Design review of a minibinder against a CBS domain protein

The target is a CBS domain protein from Thermoproteota, and the sequence used may be a single domain of it. Its site is mostly loop and helix, drawn largely from near the two ends of the chain.

Target sequence: MSPEEVPPEELRISDVMTVNVITSKPEETVVEAARKMAENDVGSVVVVDEKGTILGIVTEGDIVRRVVARGLDPSKTVVRDIMTQNPVTIYEDATLAAAAEYMREKGIGHLPVVNEHGRLVGIISRSDIVRLAPSLIEVLYIRRGEEGQA

Starting binder, 91 residues: SRRSITPDELALLRAIYRLRDPELRELFREFIRSRRRISSEERIRLIEEIIEYVRRSTRISPENKRILLYYLRRILERNRAFLEAELRAAR

In silico complex, binder last:
């Protein structure tokens, strides 16, 4: 690596994450969660208890696979029953590269971000990385020493 | 949505990190953190403060000033457009 390159490893998740995360309580219905997703243009909601503790996550894909495809009534199904429990999280001071690698390795597209006390402070998703890719990383065209010219 | 960093903001953040100017970095990080809580009017004031810091700096080369000010002006215009939209919607 050239000394004059901007090291992507210096970007922290807290610099790029989506803040003011859209959340649901576990007893809210899937309809309510889906409405929050649509109204806020987000692909997931983080499920929290009254103290803000992360209980789970529900994605658009979860609603398709676990509710609609199974013929369940979204107005009578609560998020607790279909959420991914105890989701993988990442600390806000970790690098963006670490987040991308985590998503790739675990096969997940949404990663709640926590502070040192374990509290939810943000969320980062695969689509966020794609939206920012011209400015962030060379994920589609990563070279490994073959493209030393600008 | 103002909850997410924009490509221009990210490009500027990366440029600021390359300069290794801790004061400039902290000013811009304050602007990024303001996505959570501060009104559009205050965000504009923060951007303007950053612009003035860059313009007055004796440690930033003219070429780097041009690059930084390019992104800062785009960010400022975007935030002024948000403020205008907010005022229009409130009426």
């Amino acid at each position: 690596m050239s000394p004059e390159e901007v090291p992507p490893e210096e970007l922290r998740i807290s610099d790029v994450m989506t803040v003011n995360v859209i959340t649901s309580k576990p007893e809210e219905t899937v309809v309510e969660a889906a409405r929050k997703m649509a109204e806020n243009d987000v692909g997931s909601v983080v499920v929290v208890d009254e103290k803000g503790t992360i209980l789970g996550i529900v994605t658009e894909g979860d609603i398709v696979r676990r509710v609609v495809a199974r013929g369940l009534d979204p107005s009578k199904t609560v998020v607790r029953d279909i959420m991914t429990q105890n989701p993988v999280t990442i600390y806000e001071d970790a690098t963006l590269a670490a987040a991308a690698e985590y998503m790739r390795e675990k096969g997940i597209g949404h990663l709640p971000v926590v502070n040192e006390h374990g509290r939810l402070v943000g969320i980062i998703s695969r689509s966020d990385i794609v939206r920012l890719a011209p400015s962030l990383i060379e994920v589609l065209y990563i070279r490994r020493g073959e493209e030393g010219q600008a | 949505s103002r909850r997410s960093i924009t490509p221009d903001e990210l490009a500027l953040l990366r440029a600021i990190y390359r300069l290794r100017d801790p004061e400039l970095r902290e000013l811009f990080r304050e602007f990024i953190r303001s996505r959570r809580r501060i009104s559009s009017e205050e965000r504009i004031r923060l951007i303007e403060e950053i612009i003035e810091y860059v313009r007055r700096s004796t440690r930033i080369s003219p070429e780097n000033k041009r690059i930084l000010l390019y992104y800062l002006r785009r960010i400022l215009e975007r935030n002024r457009a948000f403020l205008e939209a907010e005022l229009r919607a409130a009426r």

All structures and binding effects described here are computed, and none has been measured.

At the start, the binder's opening loop runs along target Thr18, Val19 and Asn20. Its first helix lies against target Leu11 and Leu132, its second offers Arg29 to target Asp15, and the following loop returns to target Val19. Each design is made from, and compared with, the best so far, called the incumbent.

R20G gives a predicted loss. Binder Arg20 sits in a loop with no lasting target contact, yet with glycine there the binder cannot be placed reliably. The contacts do not explain this, though glycine may loosen the loop between the first two helices.

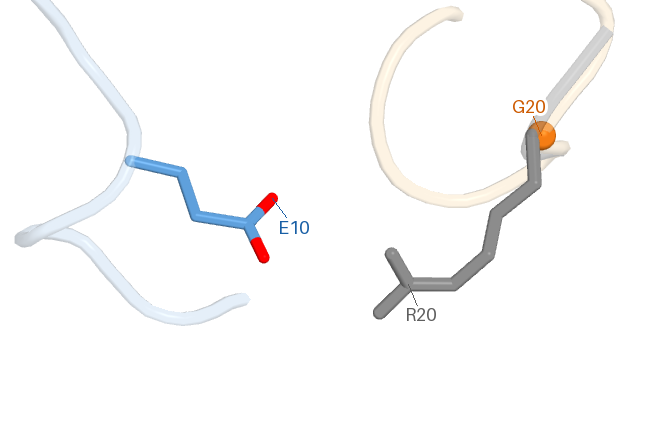
R20G near target Glu10, overlaid on the earlier pose, with the old side chain in gray, the new residue in orange and the target in blue. Each close-up shows one of several predicted models, with close polar atoms joined by dashes; only those that persist from model to model count as bonds in the text.

With R3N, the design is predicted to bind worse. In the opening loop, binder Arg3 rests against target Thr18, Val19 and Asn20, pairs backbones with Val19 and hydrogen bonds to the Asn40 backbone. Asparagine has less reach, which may matter in this setting, but the variant's placement is too uncertain to tell.

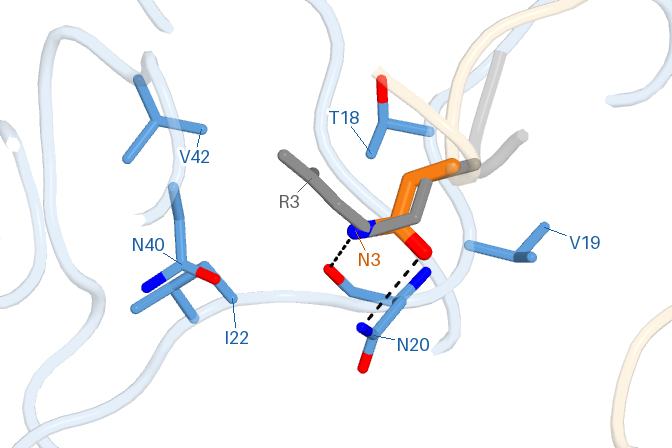
R3N beside target Thr18, Val19, Asn20 and Asn40.

P7D and I32L together bring a large predicted gain, and this design becomes the incumbent. In the first helix, binder Pro7 lies against target Leu132, whereas Asp7 forms a salt bridge with target Arg131. Position 32, in the second helix, only grazes target Asp15 with either side chain. The binder shifts, so that its Arg33 gains a salt bridge with target Asp15 while its Tyr17 loses a hydrogen bond there. Better charge pairing is a plausible cause, though neither swap is tested alone.

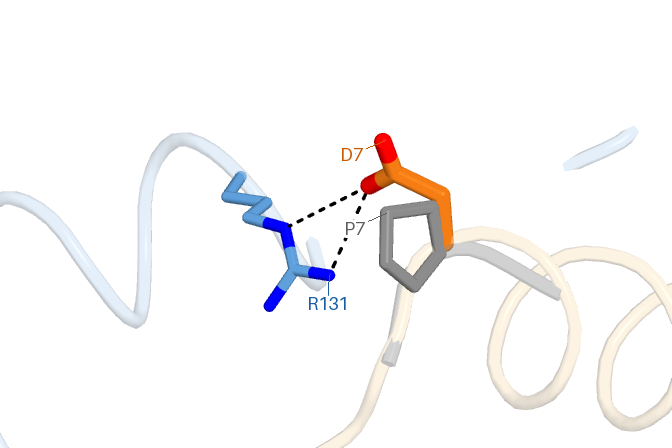
P7D and target Arg131, with the old binder overlaid on the new pose.

A large predicted loss follows R3Y, L32K and R35K. In the incumbent, binder Arg3 lies along the target's Val19 loop, Leu32 skims target Asp15, and loop residue Arg35 hydrogen bonds to the backbone of target Asp15 and Met17. The variant has no dependable pose. Losing the arginines' contacts could be responsible, but so could the lysine at 32.

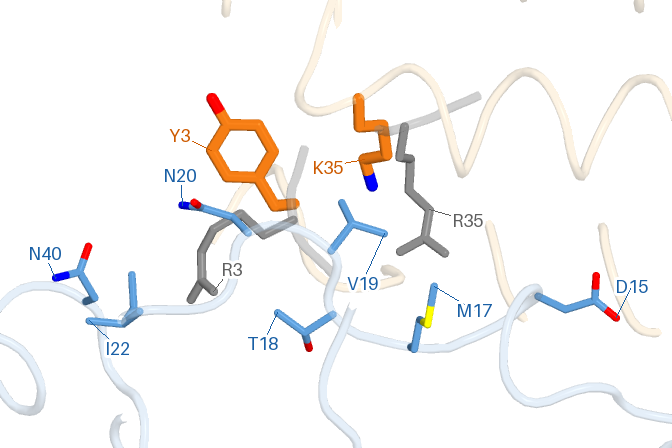
R3Y and R35K among target Asp15, Met17, Val19 and Asn20.

T6S with N79L leaves predicted binding about the same, so the incumbent stays. Binder Thr6, in the opening loop, hydrogen bonds through its backbone to target Arg131, which Ser6 only brushes. Position 79, in the fourth helix, makes no consistent contact as either residue.

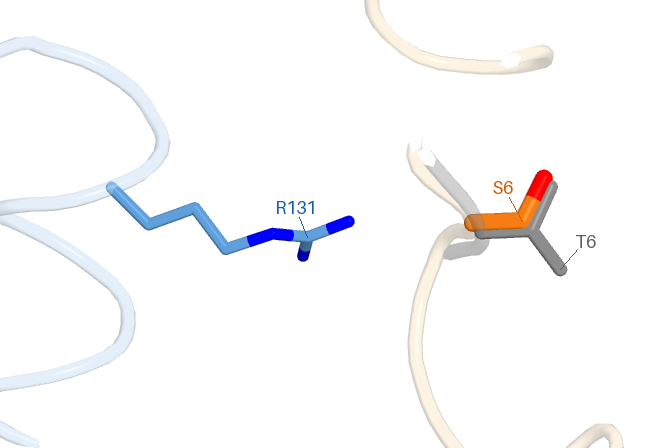
T6S beside target Arg131.

The design with R3M, S4D and R33V is predicted to bind far worse. These swaps remove the binder side chains that hydrogen bond to target Asn40 and Thr18 and form a salt bridge with target Asp15, respectively. No clear binding arrangement emerges, perhaps because polar links in the opening loop and second helix are disturbed at once.

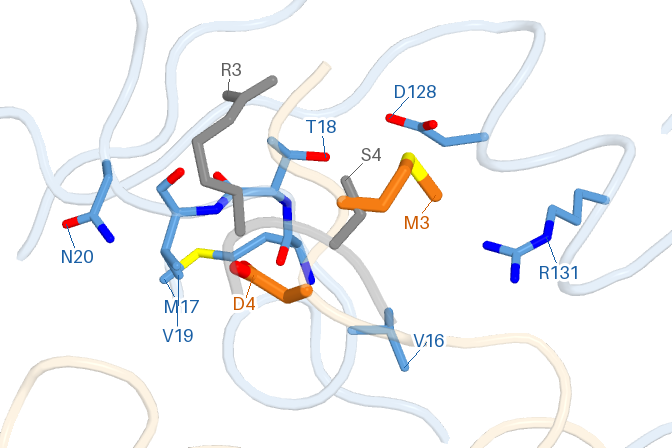
R3M and S4D overlaid on the earlier pose, near target Thr18, Val19, Asn20 and Arg131.

R36G alone yields a large predicted gain and is carried forward. Binder Arg36, in the loop after the second helix, lies against target Met17, Val19 and Val121 and forms a salt bridge with Glu92. Gly36 scarcely reaches target Val19 and Asn20, and binder Arg35 loses its hydrogen bonds to the target backbone. In exchange, binder Leu13, Arg14 and Tyr17 gain contacts with target Val6, Glu4 and Glu10, respectively. A smaller, more flexible residue may let the first helix settle better, outweighing the local losses.

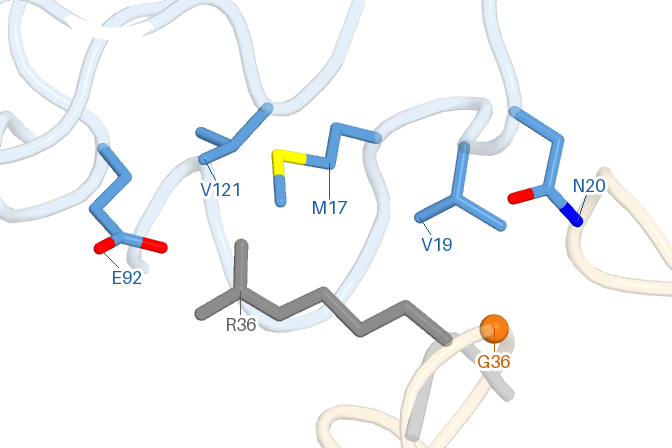
R36G with target Met17, Val19, Asn20, Glu92 and Val121.

Combining R3N, T6S and I67Q produces a predicted gain, and all three enter the incumbent. Binder Asn3 keeps the backbone pairing with target Val19 and adds a hydrogen bond to Asn20, while giving up arginine's contacts with Thr18, Ile22 and Asn40. Position 6 still only grazes target Arg131, and position 67, in the fourth helix, has no stable contact either way. Since R3N alone is a predicted loss in the starting binder, its effect may depend on the surrounding sequence, or its companions may supply the gain.

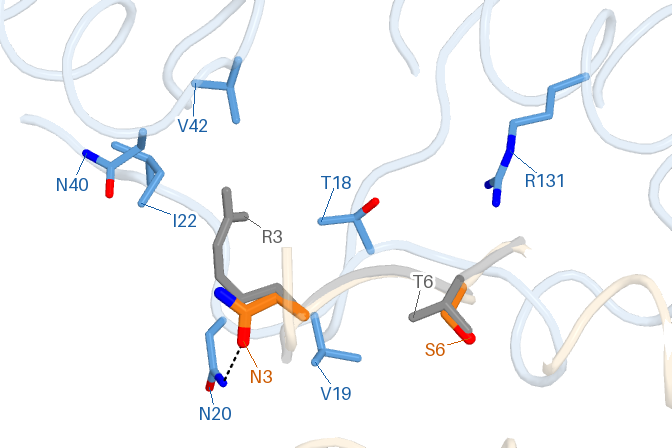
R3N and T6S with target Thr18, Val19, Asn20, Asn40 and Arg131.

N3R paired with Y17H is predicted to bind worse. Binder Arg3 recovers its wider contacts but lacks asparagine's hydrogen bond to target Asn20. In the first helix, Tyr17 lies against target Val6 and Glu10, while the smaller His17 meets Val6 and Pro7. Either change could account for the loss.

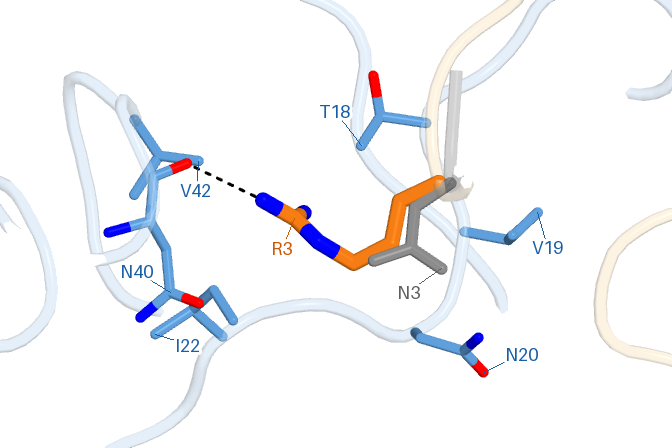
N3R beside target Thr18, Val19, Asn20, Ile22 and Asn40.

For N3Q, D7N and R29G, the predicted loss is large. Binder Gln3 retains the backbone pairing with target Val19 but not the hydrogen bond to Asn20. Neutral Asn7 reduces the salt bridge with target Arg131 to a hydrogen bond, and Gly29 gives up the salt bridge with target Asp15. Weaker charge pairing is a likely contributor, and glycine may also destabilize the second helix.

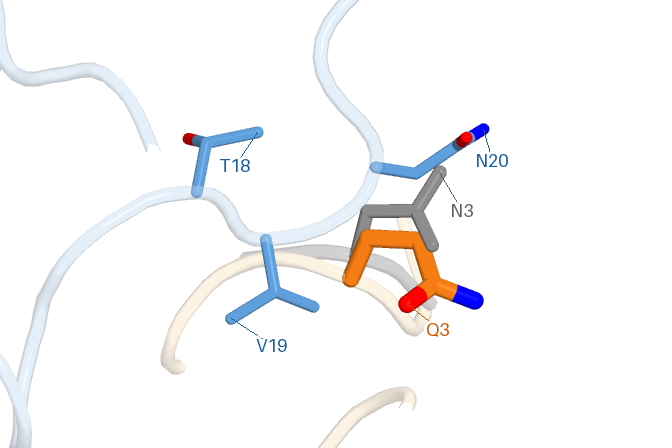
N3Q next to target Thr18, Val19 and Asn20.

Swapping in A11M, Y17L and R18A, all in the first helix, leads to a large predicted loss. Binder position 11 has no regular target contact before or after. Leu17 keeps target Val6 but loses Glu10, and Ala18 meets target Met1 where Arg18 skims Glu4. Binder Arg14 also loses its hydrogen bond to the target Arg131 backbone. Both replacements of Tyr17 forfeit its contact with Glu10, which suggests that the long aromatic side chain is useful, although neither is tested alone.

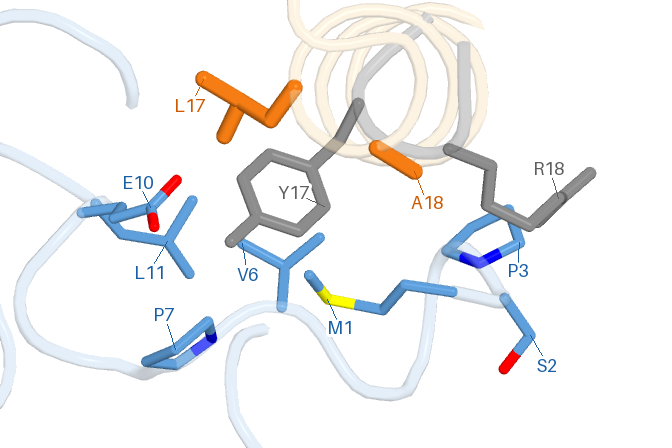
Y17L and R18A with target Met1, Pro3, Val6 and Glu10.

With S4T and R29E, the binder is predicted to bind far worse. In the incumbent, Ser4 hydrogen bonds to target Thr18, and Arg29 pairs with target Asp15 despite lying near the positive Arg12. Glutamate might seem suited to that arginine, but the variant finds no trustworthy placement. Repulsion from target Asp15 is a reasonable guess, with threonine's extra methyl group another possible cost.

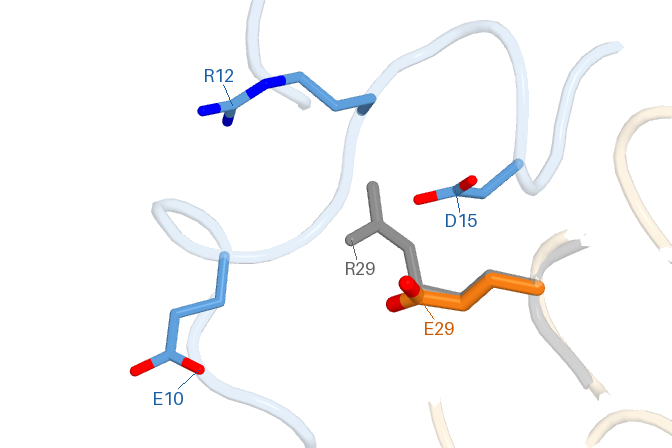
R29E overlaid on the earlier pose, with target Glu10, Arg12 and Asp15.

I5F, L10Y and L32H add up to a large predicted loss. Binder Phe5 rests on target Val16, replacing Ile5's backbone hydrogen bond to Arg131. Tyr10 keeps Leu10's contact with target Leu132, leans on Arg131 and hydrogen bonds to Asp128. His32 stays against target Asp15 and bonds to the Met17 backbone. However, the binder shifts, parting its Asn3 from target Val19 and breaking Ser4's bond to target Thr18. The new contacts apparently fail to make up for displacing the opening loop.

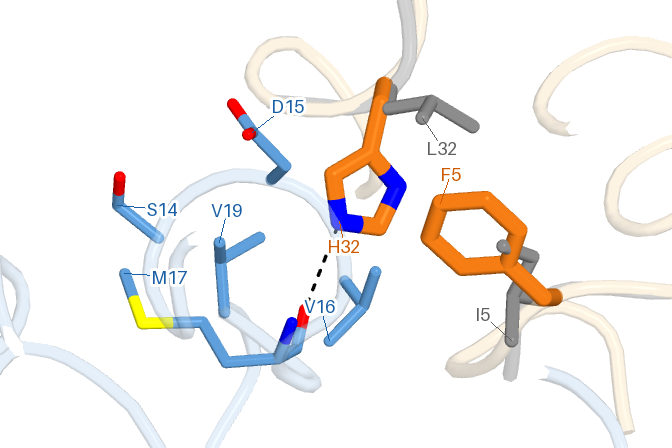
L32H and I5F near target Asp15, Val16 and Met17, with the old binder overlaid on the new pose.

On its own, R35D is predicted to bind far worse. Binder Arg35 lies against target Val19 in the incumbent, and with aspartate the binder's position becomes uncertain. The short acidic side chain probably covers valine poorly, and it may be repelled by nearby target Asp15.

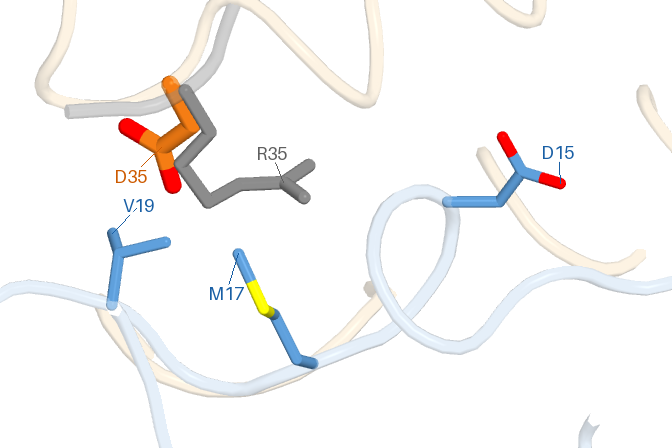
R35D overlaid on the earlier pose, beside target Asp15, Met17 and Val19.

S6W results in a large predicted loss. Binder Ser6 makes only glancing contact with target Arg131, and the tryptophan variant settles into no convincing pose. Since both serine and threonine are accommodated, the bulky ring may crowd the interface or distort the opening loop.

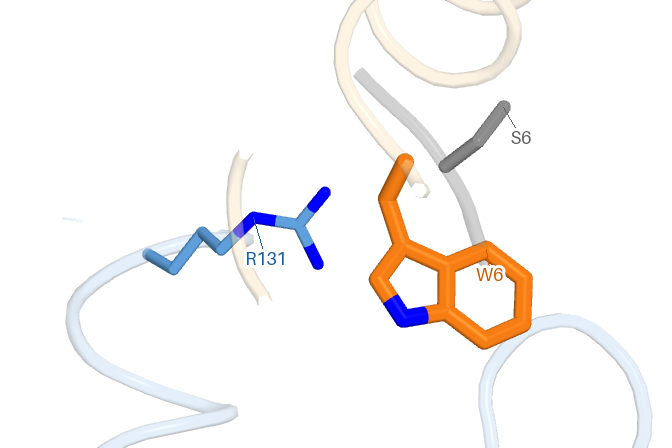
S6W overlaid on the earlier pose, next to target Arg131.

The best design overall carries R3N, T6S, P7D, I32L, R36G and I67Q. It is predicted to bind far better than the start, and its interface is modelled with confidence.

Final sequence: SRNSISDDELALLRAIYRLRDPELRELFREFLRSRGRISSEERIRLIEEIIEYVRRSTRISPENKRQLLYYLRRILERNRAFLEAELRAAR

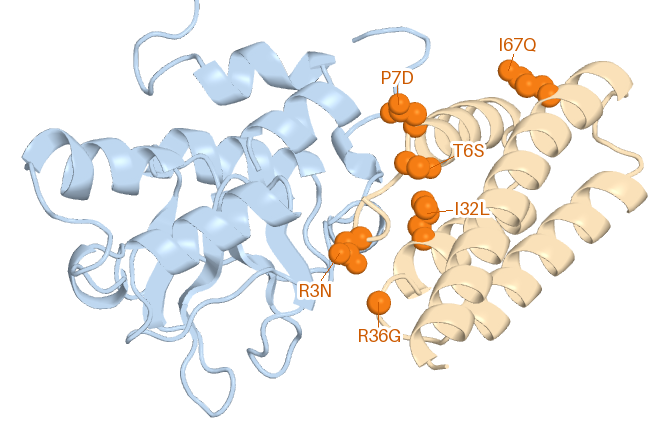
The final complex, with the target in pale blue, the binder in pale orange and side chains that differ from the start as orange spheres.

The predictions favor a binder whose opening loop stays paired with the backbone of target Val19, with binder Asn3 hydrogen bonding to target Asn20, Ser4 bonding to target Thr18, and a small residue at position 6. They also favor complementary charges: binder Asp7 for target Arg131, and binder Arg29 and Arg33 for target Asp15. Binder Arg25 and Arg37 pair with target Glu10 and Glu92, though neither is varied. Along the first helix, binder Leu10 and Leu13 give hydrophobic cover to target Leu132 and Val6, Tyr17 spans target Val6 and Glu10, and Arg14 bonds to the backbone of target Arg131 and Leu132. Many of these preferences rest on modelled contacts or grouped swaps and remain tentative.

The clearest evidence comes from single swaps, where the predictions favor glycine over arginine at binder position 36 and disfavor aspartate at 35, tryptophan at 6 and glycine at 20. More broadly, they favor keeping the salt bridges to target Asp15 and Arg131 and avoiding added bulk that pulls the opening loop off the target, even when that bulk makes new contacts of its own.